# Mutations at the interface of a nanobody with ribosomal protein bS20

A valine on a helix, with lysines and glutamates nearby, marks the site considered here on small ribosomal subunit protein bS20 from Holospora. The binder is a 113-residue nanobody. All structures and binding outcomes described here come from computation, not from measurement.

Target sequence: MPYHISAKKRLRRDARVRQQNHSNLHRLRTFLKKTRQVLSASSDVVDLNEAQKEVRLTQSIIAKSAAKKIIHPRSAARRISRLMKKLNAIAS

Starting nanobody: DVQLVESGGGLVQPGGSLRLSCAASESIAGINMLAWYRQGPGEQRELVAVIYISGSANYADSVKGRFTISRDNAKNMVYLLMSNLRPEDTAVYYCNRLDQEPWGQGTQVTVSS

In silico complex, binder last:
């Protein structure tokens, strides 16, 4: 029964965590979308240093999302690997 | 997602100038890359200019020295100043944050003698 003080505290914490996870997932999706667009845009126009900056920011957000259990660590590693492959392709 | 609405297009003679405007639905102050694209008749949409949060910009070779992209974070506006316009600049111009969807309706620029 969630009528104990500990149970009520857990219910409030769980609701707060769920709201934070929803916001974090939207943030991750926004950064992934932007980074895919930067990497698919013409490399003749978008500066390579700015593209690298976007990838580094997205890597950080992916890693933080995995640490917060928004995504699984294997999924984070896979997404980072895919981003690095695409960045290396336009950098060469 | 930020919605971007283009305006300022029109009919202009070769050598003329035109300034396009892009109104953002939300603050652009934290958005690193804001861009103008264009799509000519029967052509694919191409990136013509990008401006970064730092204020620096890059341009396609076809428009370098003639076009200037700028941003006004206080007004949530992105601009494209086009000078010395040529008939080959005729296109629908789009403002975008490098997201694939949604694209705005664009603004038509027609350069004709």
């Amino acid at each position: 029964m969630p009528y104990h003080i500990s149970a009520k505290k857990r219910l409030r914490r769980d609701a707060r965590v769920r709201q934070q996870n929803h916001s974090n997932l939207h943030r991750l999706r926004t950064f992934l979308k932007k980074t895919r667009q930067v990497l698919s845009a013409s490399s003749d126009v978008v500066d390579l240093n700015e593209a690298q900056k976007e990838v580094r920011l997205t890597q950080s957000i992916i890693a933080k999302s995995a640490a917060k259990k928004i995504i699984h660590p294997r999924s984070a590693a896979r997404r980072i690997s895919r981003l690095m492959k695409k960045l290396n392709a336009i950098a060469s | 997602d930020v919605q971007l609405v283009e305006s300022g297009g029109g009919l202009v003679q070769p050598g003329g100038s035109l300034r396009l405007s892009c109104a953002a639905s939300e603050s652009i102050a934290g958005i690193n890359m804001l861009a103008w694209y264009r799509q000519g008749p029967g052509e694919q949409r191409e990136l013509v200019a990008v401006i970064y949060i730092s204020g620096s910009a890059n341009y396609a070779d076809s428009v370098k020295g003639r076009f200037t992209i700028s941003r006004d974070n206080a007004k949530n506006m992105v601009y494209l100043l086009m000078s010395n316009l040529r008939p080959e600049d005729t296109a629908v111009y789009y403002c975008n944050r490098l997201d694939q969807e949604p694209w705005g309706q664009g603004t038509q620029v027609t350069v004709s003698s």

Numbering runs sequentially along each chain and follows no antibody scheme. Residues belong to the nanobody unless labelled as the target's. Each design is made from and compared with the template, the best design so far.

## M33F/L98I/Q100E

M33 in CDR1 lies against target V38, V46 and E50, while in CDR3, L98 meets target V38 and Q100 meets target Q37. The mutations are predicted to impair binding. No reliable pose emerges, so contacts cannot explain the loss, and the starting nanobody remains the template.

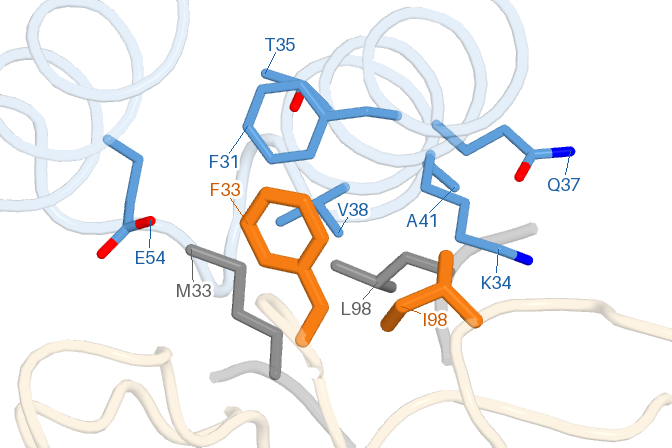
M33F/L98I near target K34, Q37, V38 and E54, with old side chains gray, new ones orange and target residues blue. Each close-up shows one of several predicted models, with close polar atoms joined by dashes; the text follows the consensus of the predictions, so the two can differ.

## N58M/Y59L/Q100N

In CDR2, N58 rests on target V45 and Y59 grazes it; Q100 contacts target Q37. The predicted effect is negative. The nanobody's placement is uncertain, and no single mutation can be blamed.

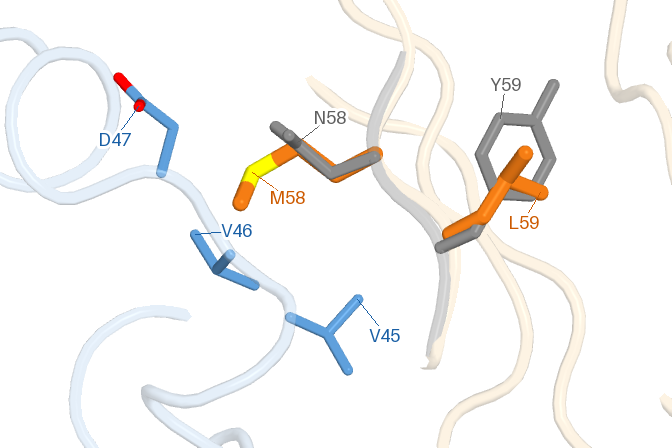
N58M/Y59L in the template's pose, beside target V45, V46 and D47.

## N32Q/I53E/Q100Y

N32 in CDR1 hydrogen-bonds to target E50, I53 in CDR2 has no stable partner, and Q100 touches target Q37. This set is predicted to impair binding. The pose is unresolved, though added negative charge may suit the site's acidic side poorly.

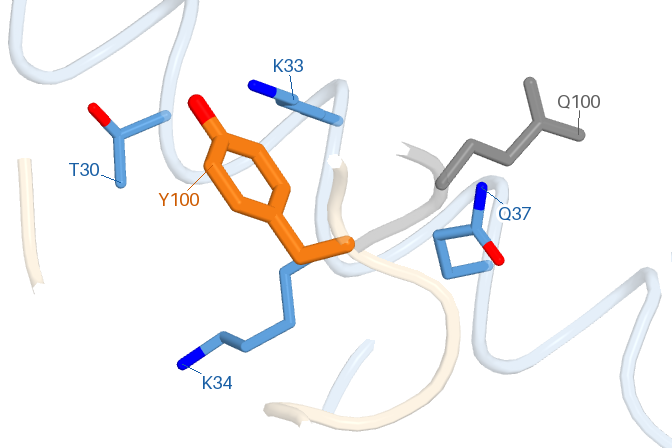
Q100Y in the template's pose, near target K33, K34 and Q37.

## N32R/M33F/L98I

N32 bonds to target E50, M33 spans target V38, V46 and E50, and L98 also meets target V38. The predicted effect is positive, and this design becomes the template.

R32 forms a salt bridge with target E54, F33 covers target V38, E50 and E54, and I98 touches target Q37 and V38. A long cation plausibly suits the acidic helix, while the ring shields the valine. M33F/L98I also appears in the first design, so the differing outcomes point to gaining R32, keeping Q100, or both.

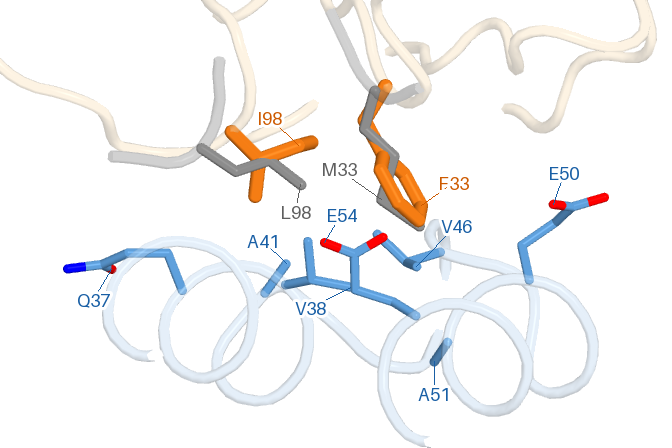
M33F/L98I among target Q37, V38, V46, E50 and E54.

## F33L/Y52R/I98N

F33 and I98 share target V38, while Y52 in CDR2 lies on target D47 and E50 and bonds to the former's backbone. The mutations are predicted to impair binding severely. No dependable pose results; the loss of aromatic and nonpolar surface is a possible cause.

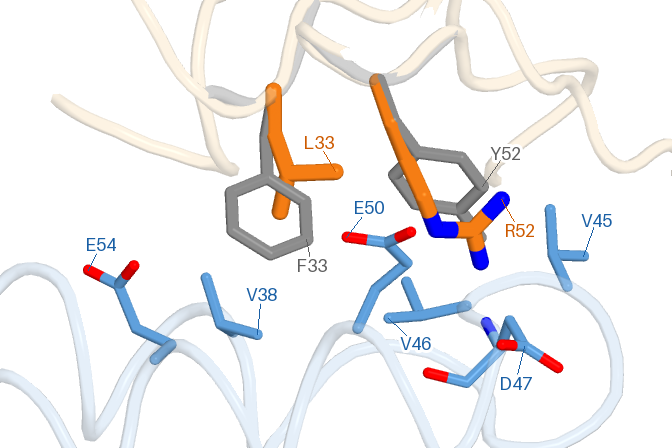
F33L/Y52R in the template's pose, facing target V38, D47 and E50.

## R32N/F33M/D99N

R32 pairs with target E54, F33 covers target V38, E50 and E54, and D99 in CDR3 touches target Q37. Here the predicted effect is negative.

N32 and M33 recover their original contacts, and N99 adds a hydrogen bond to target Q37. These apparently fail to compensate for the salt bridge and the ring, although D99N may carry its own cost. The template keeps R32 and F33.

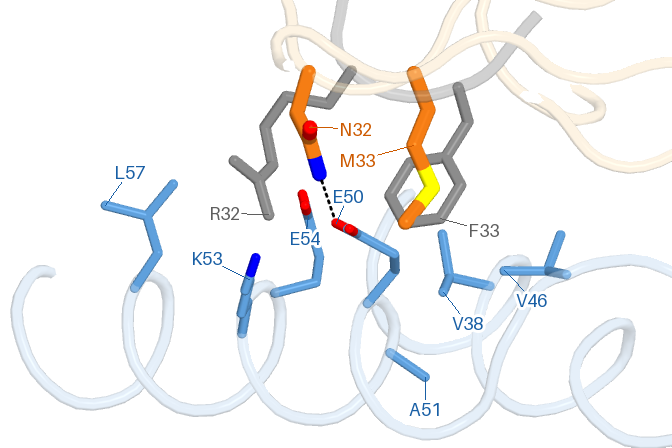
R32N/F33M beside target V38, V46, E50 and E54.

## Y52L/N58K

Y52 contacts target E50 and bonds to the backbone of target D47, while N58 only brushes target V45 and D47. The predicted effect is strongly negative. The complex is poorly defined, but leucine lacks tyrosine's ring and hydroxyl, which may contribute.

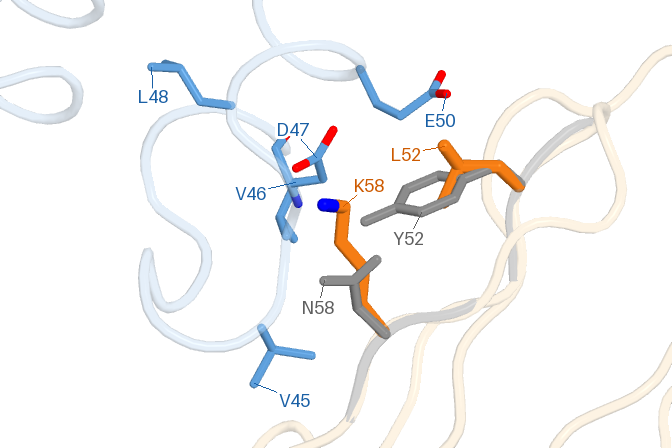
Y52L/N58K in the template's pose, along target V45, D47 and E50.

## V50Y/Y59H

V50 in CDR2 sits against target V45, and Y59 skims target D44 and V45. This pair is predicted to impair binding greatly. Without a trustworthy pose, crowding of the target loop by the larger Y50 is only a conjecture.

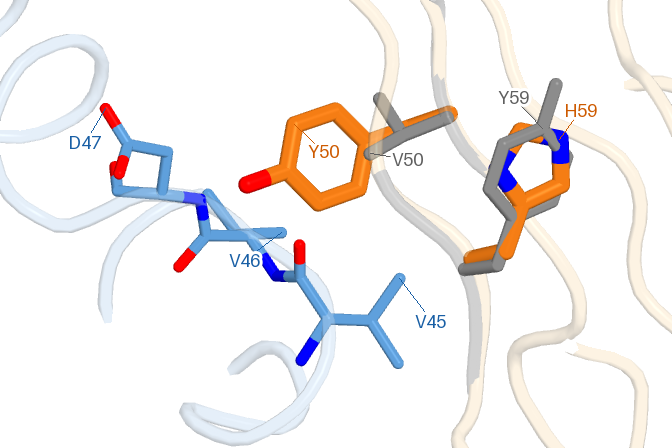
V50Y/Y59H in the template's pose, next to target V45, V46 and D47.

## F33H/Y59W/I98D

F33 and I98 flank target V38, and Y59 lightly contacts target D44 and V45. A large negative effect is predicted. No clear arrangement emerges, but burying polar or charged groups against a valine would probably be costly.

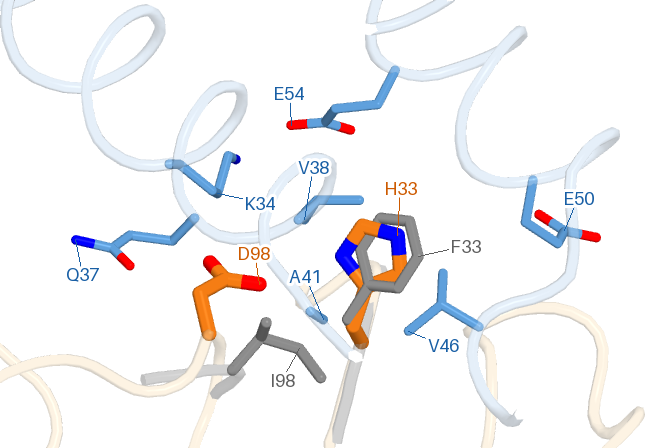
F33H/I98D in the template's pose, around target Q37, V38 and E54.

## I98L/Q100E

I98 contacts target Q37 and V38, whereas Q100 now scarcely reaches target K33, K34 and Q37. The mutations are predicted to improve binding, and both enter the template.

E100 forms a salt bridge with target K34, and L98 lies on target V38 and V46. Both L98 and R97 gain backbone hydrogen bonds to target K34, and the close approach of like charges between R97 and that lysine disappears. R32 also reaches target L57, while F33 leaves target E50. Better accommodation of the lysine likely underlies the gain, though neither mutation is tested alone.

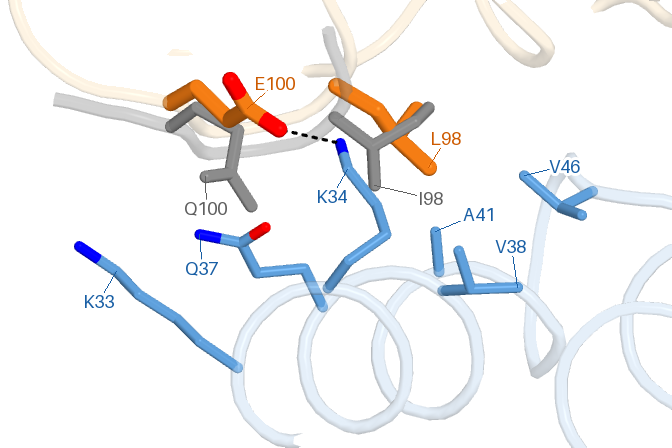
I98L/Q100E with target K34, Q37, V38 and V46.

## F33R/S54R/E100P

F33 covers target V38 and E54, S54 in CDR2 grazes target E50, and E100 pairs with target K34. The predicted effect is sharply negative. The pose is uncertain, but proline cannot keep the salt bridge, and arginine is probably a poor cover for valine.

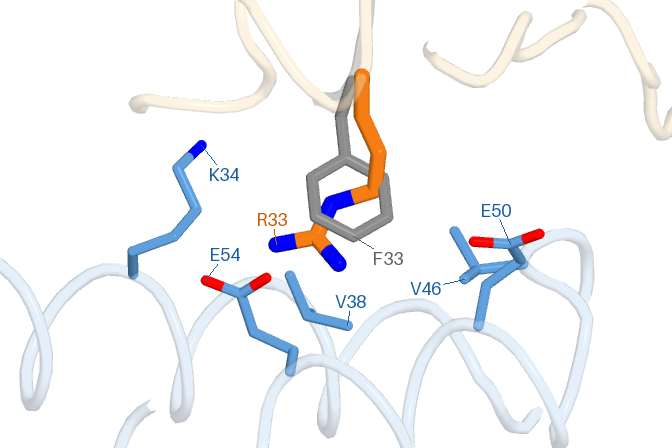
F33R in the template's pose, near target V38, E50 and E54.

## F33L/S56P/R97K

F33 meets target V38 and E54, S56 in CDR2 brushes target E50, and R97 has a backbone hydrogen bond to target K34. These mutations are predicted to impair binding markedly. New contacts cannot be assigned reliably; losing the ring or constraining CDR2 with proline could matter.

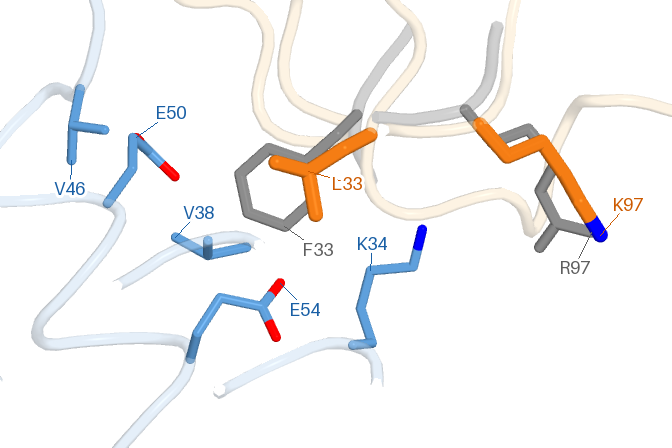
F33L/R97K beside target K34, V38 and E54.

## R32Y/V50L

R32 pairs with target E54 and leans on target L57, while V50 now touches target V46. The predicted effect is strongly negative. No settled pose is found, but tyrosine removes the positive charge, and leucine may be too bulky at position 50.

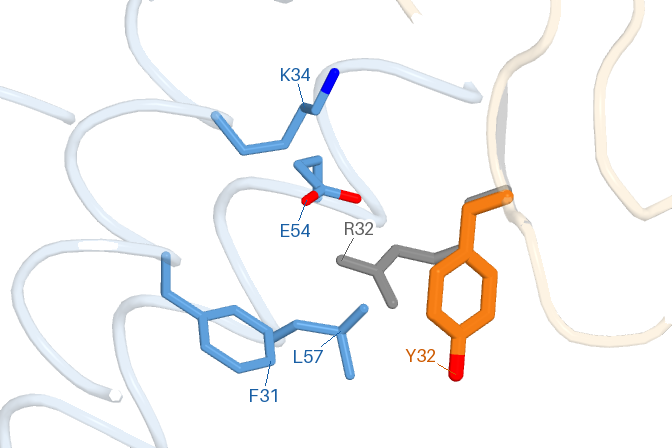
R32Y in the template's pose, among target F31, K34, E54 and L57.

## F33Y/Y52H

F33 rests on target V38 and E54, and Y52 on target D47 and E50. The pair is predicted to impair binding severely. The geometry is unresolved, but since both replacements are aromatic, a ring alone seems insufficient at one or both positions.

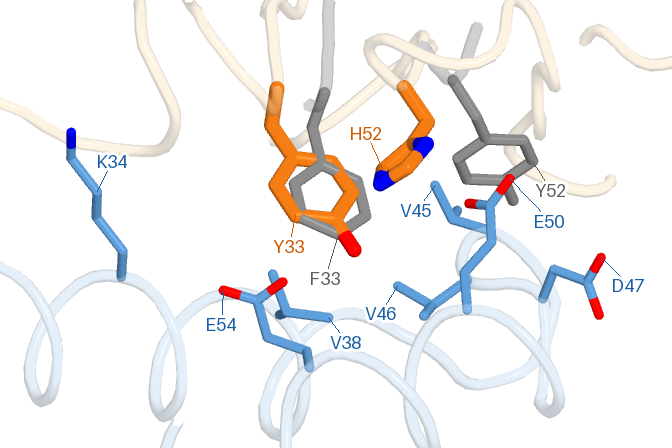
F33Y/Y52H facing target V38, D47, E50 and E54.

## N58R/D99L

N58 touches target V45, and D99 lies against target Q37 with a backbone hydrogen bond to it. A large negative effect is predicted. With no credible pose, the contacts offer no explanation.

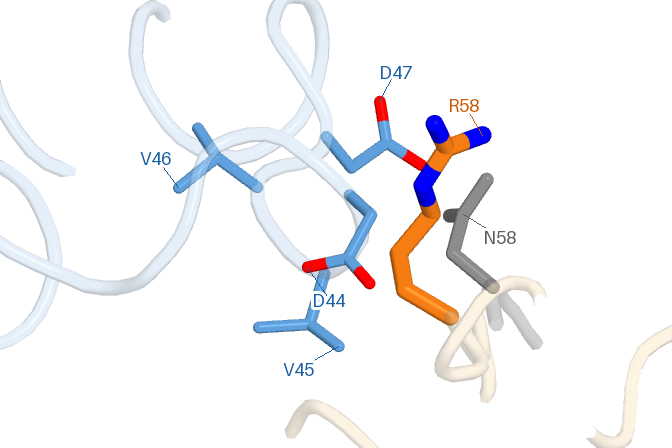
N58R alongside target D44, V45, V46 and D47.

## R32K/S54G/D99P

R32 engages target E54 and L57, S54 skims target E50, and D99 bonds to target Q37. This combination is predicted to impair binding greatly, and its placement is unreliable. Lysine keeps the charge, so its shorter reach or the backbone effects of glycine and proline may be responsible.

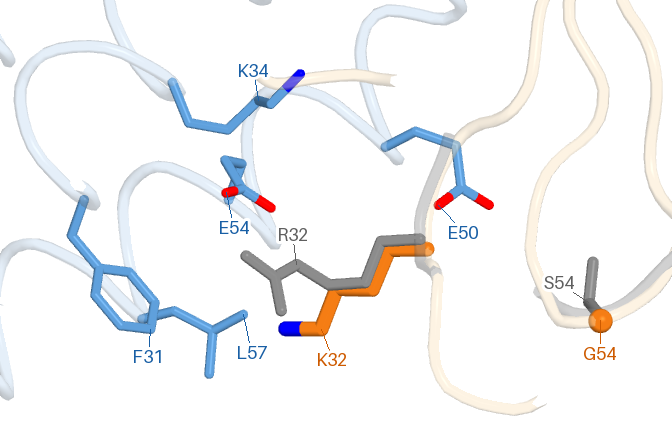
R32K/S54G in the template's pose, near target E50, E54 and L57.

## I31L/I53L/L98I

I31 in CDR1 and I53 in CDR2 have no lasting target contacts; L98 touches target V38 and V46 and has a backbone bond to target K34. The predicted effect is positive, and the design becomes the template.

L31 and L53 also lack steady partners. I98 keeps the backbone bond and shifts to target Q37. R32 now lies against target F31 and hydrogen-bonds to its backbone and to target T35. In exchange, R32 leaves target L57, V50 leaves target V46, and Y52 loses its bond to target D47. A repositioning that anchors R32 more fully may explain the gain, but no mutation can be credited individually.

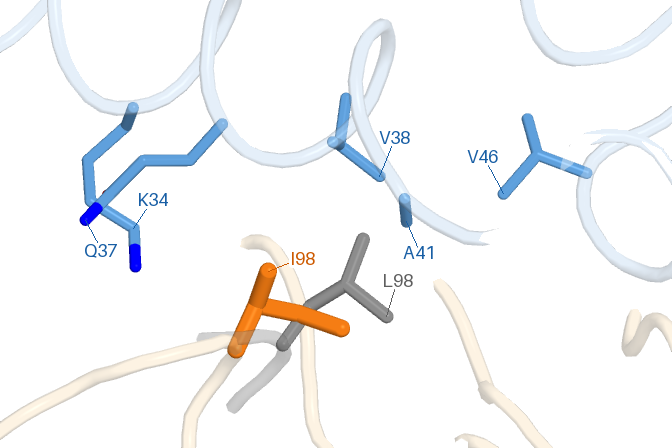
L98I beside target K34, Q37, V38 and V46.

## I31L/N32R/M33F/I53L/L98I/Q100E and the preferences of the site

This last template is the best design overall and is predicted to bind far better than the starting nanobody.

Final sequence: DVQLVESGGGLVQPGGSLRLSCAASESIAGLRFLAWYRQGPGEQRELVAVIYLSGSANYADSVKGRFTISRDNAKNMVYLLMSNLRPEDTAVYYCNRIDEEPWGQGTQVTVSS

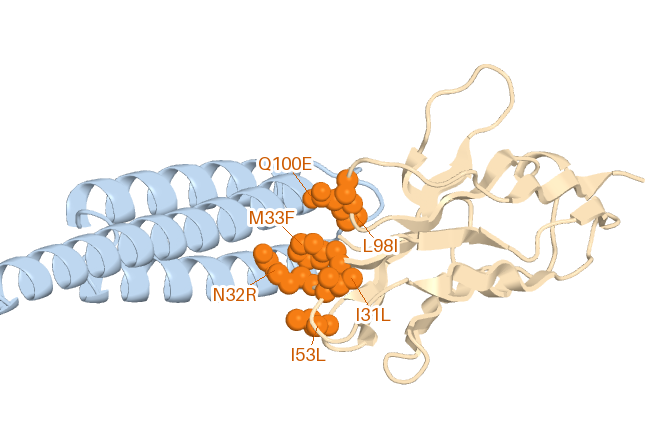
The whole final complex, with the target pale blue, the nanobody pale orange and side chains that differ from the start as orange spheres.

The predictions favor a nonpolar center between complementary charges. Phenylalanine at position 33 covers target V38 and also touches target K34 and E54. On one side, arginine at 32 pairs with target E54 and bonds to target F31 and T35. On the other, glutamate at 100 pairs with target K34, supported by backbone hydrogen bonds involving R97 and residue 98, where isoleucine or leucine serves depending on context. These features seem interdependent, since F33, I98 and E100 are unfavorable as a set in the starting nanobody.

In CDR2, the predictions favor keeping a small V50, Y52 against target E50, S56 hydrogen-bonded to that same glutamate, and a neutral, polar N58 that bonds to target D47 and lies on target V45 and V46. Framework L47 adds nonpolar contact with target S42 and V45.

They disfavor leucine or more polar side chains at 33, polar ones at 98, larger ones at 50, replacement of R32, Y52 or N58, and proline at 56, 99 or 100. Each of these cautions is inferred from designs carrying several mutations at once.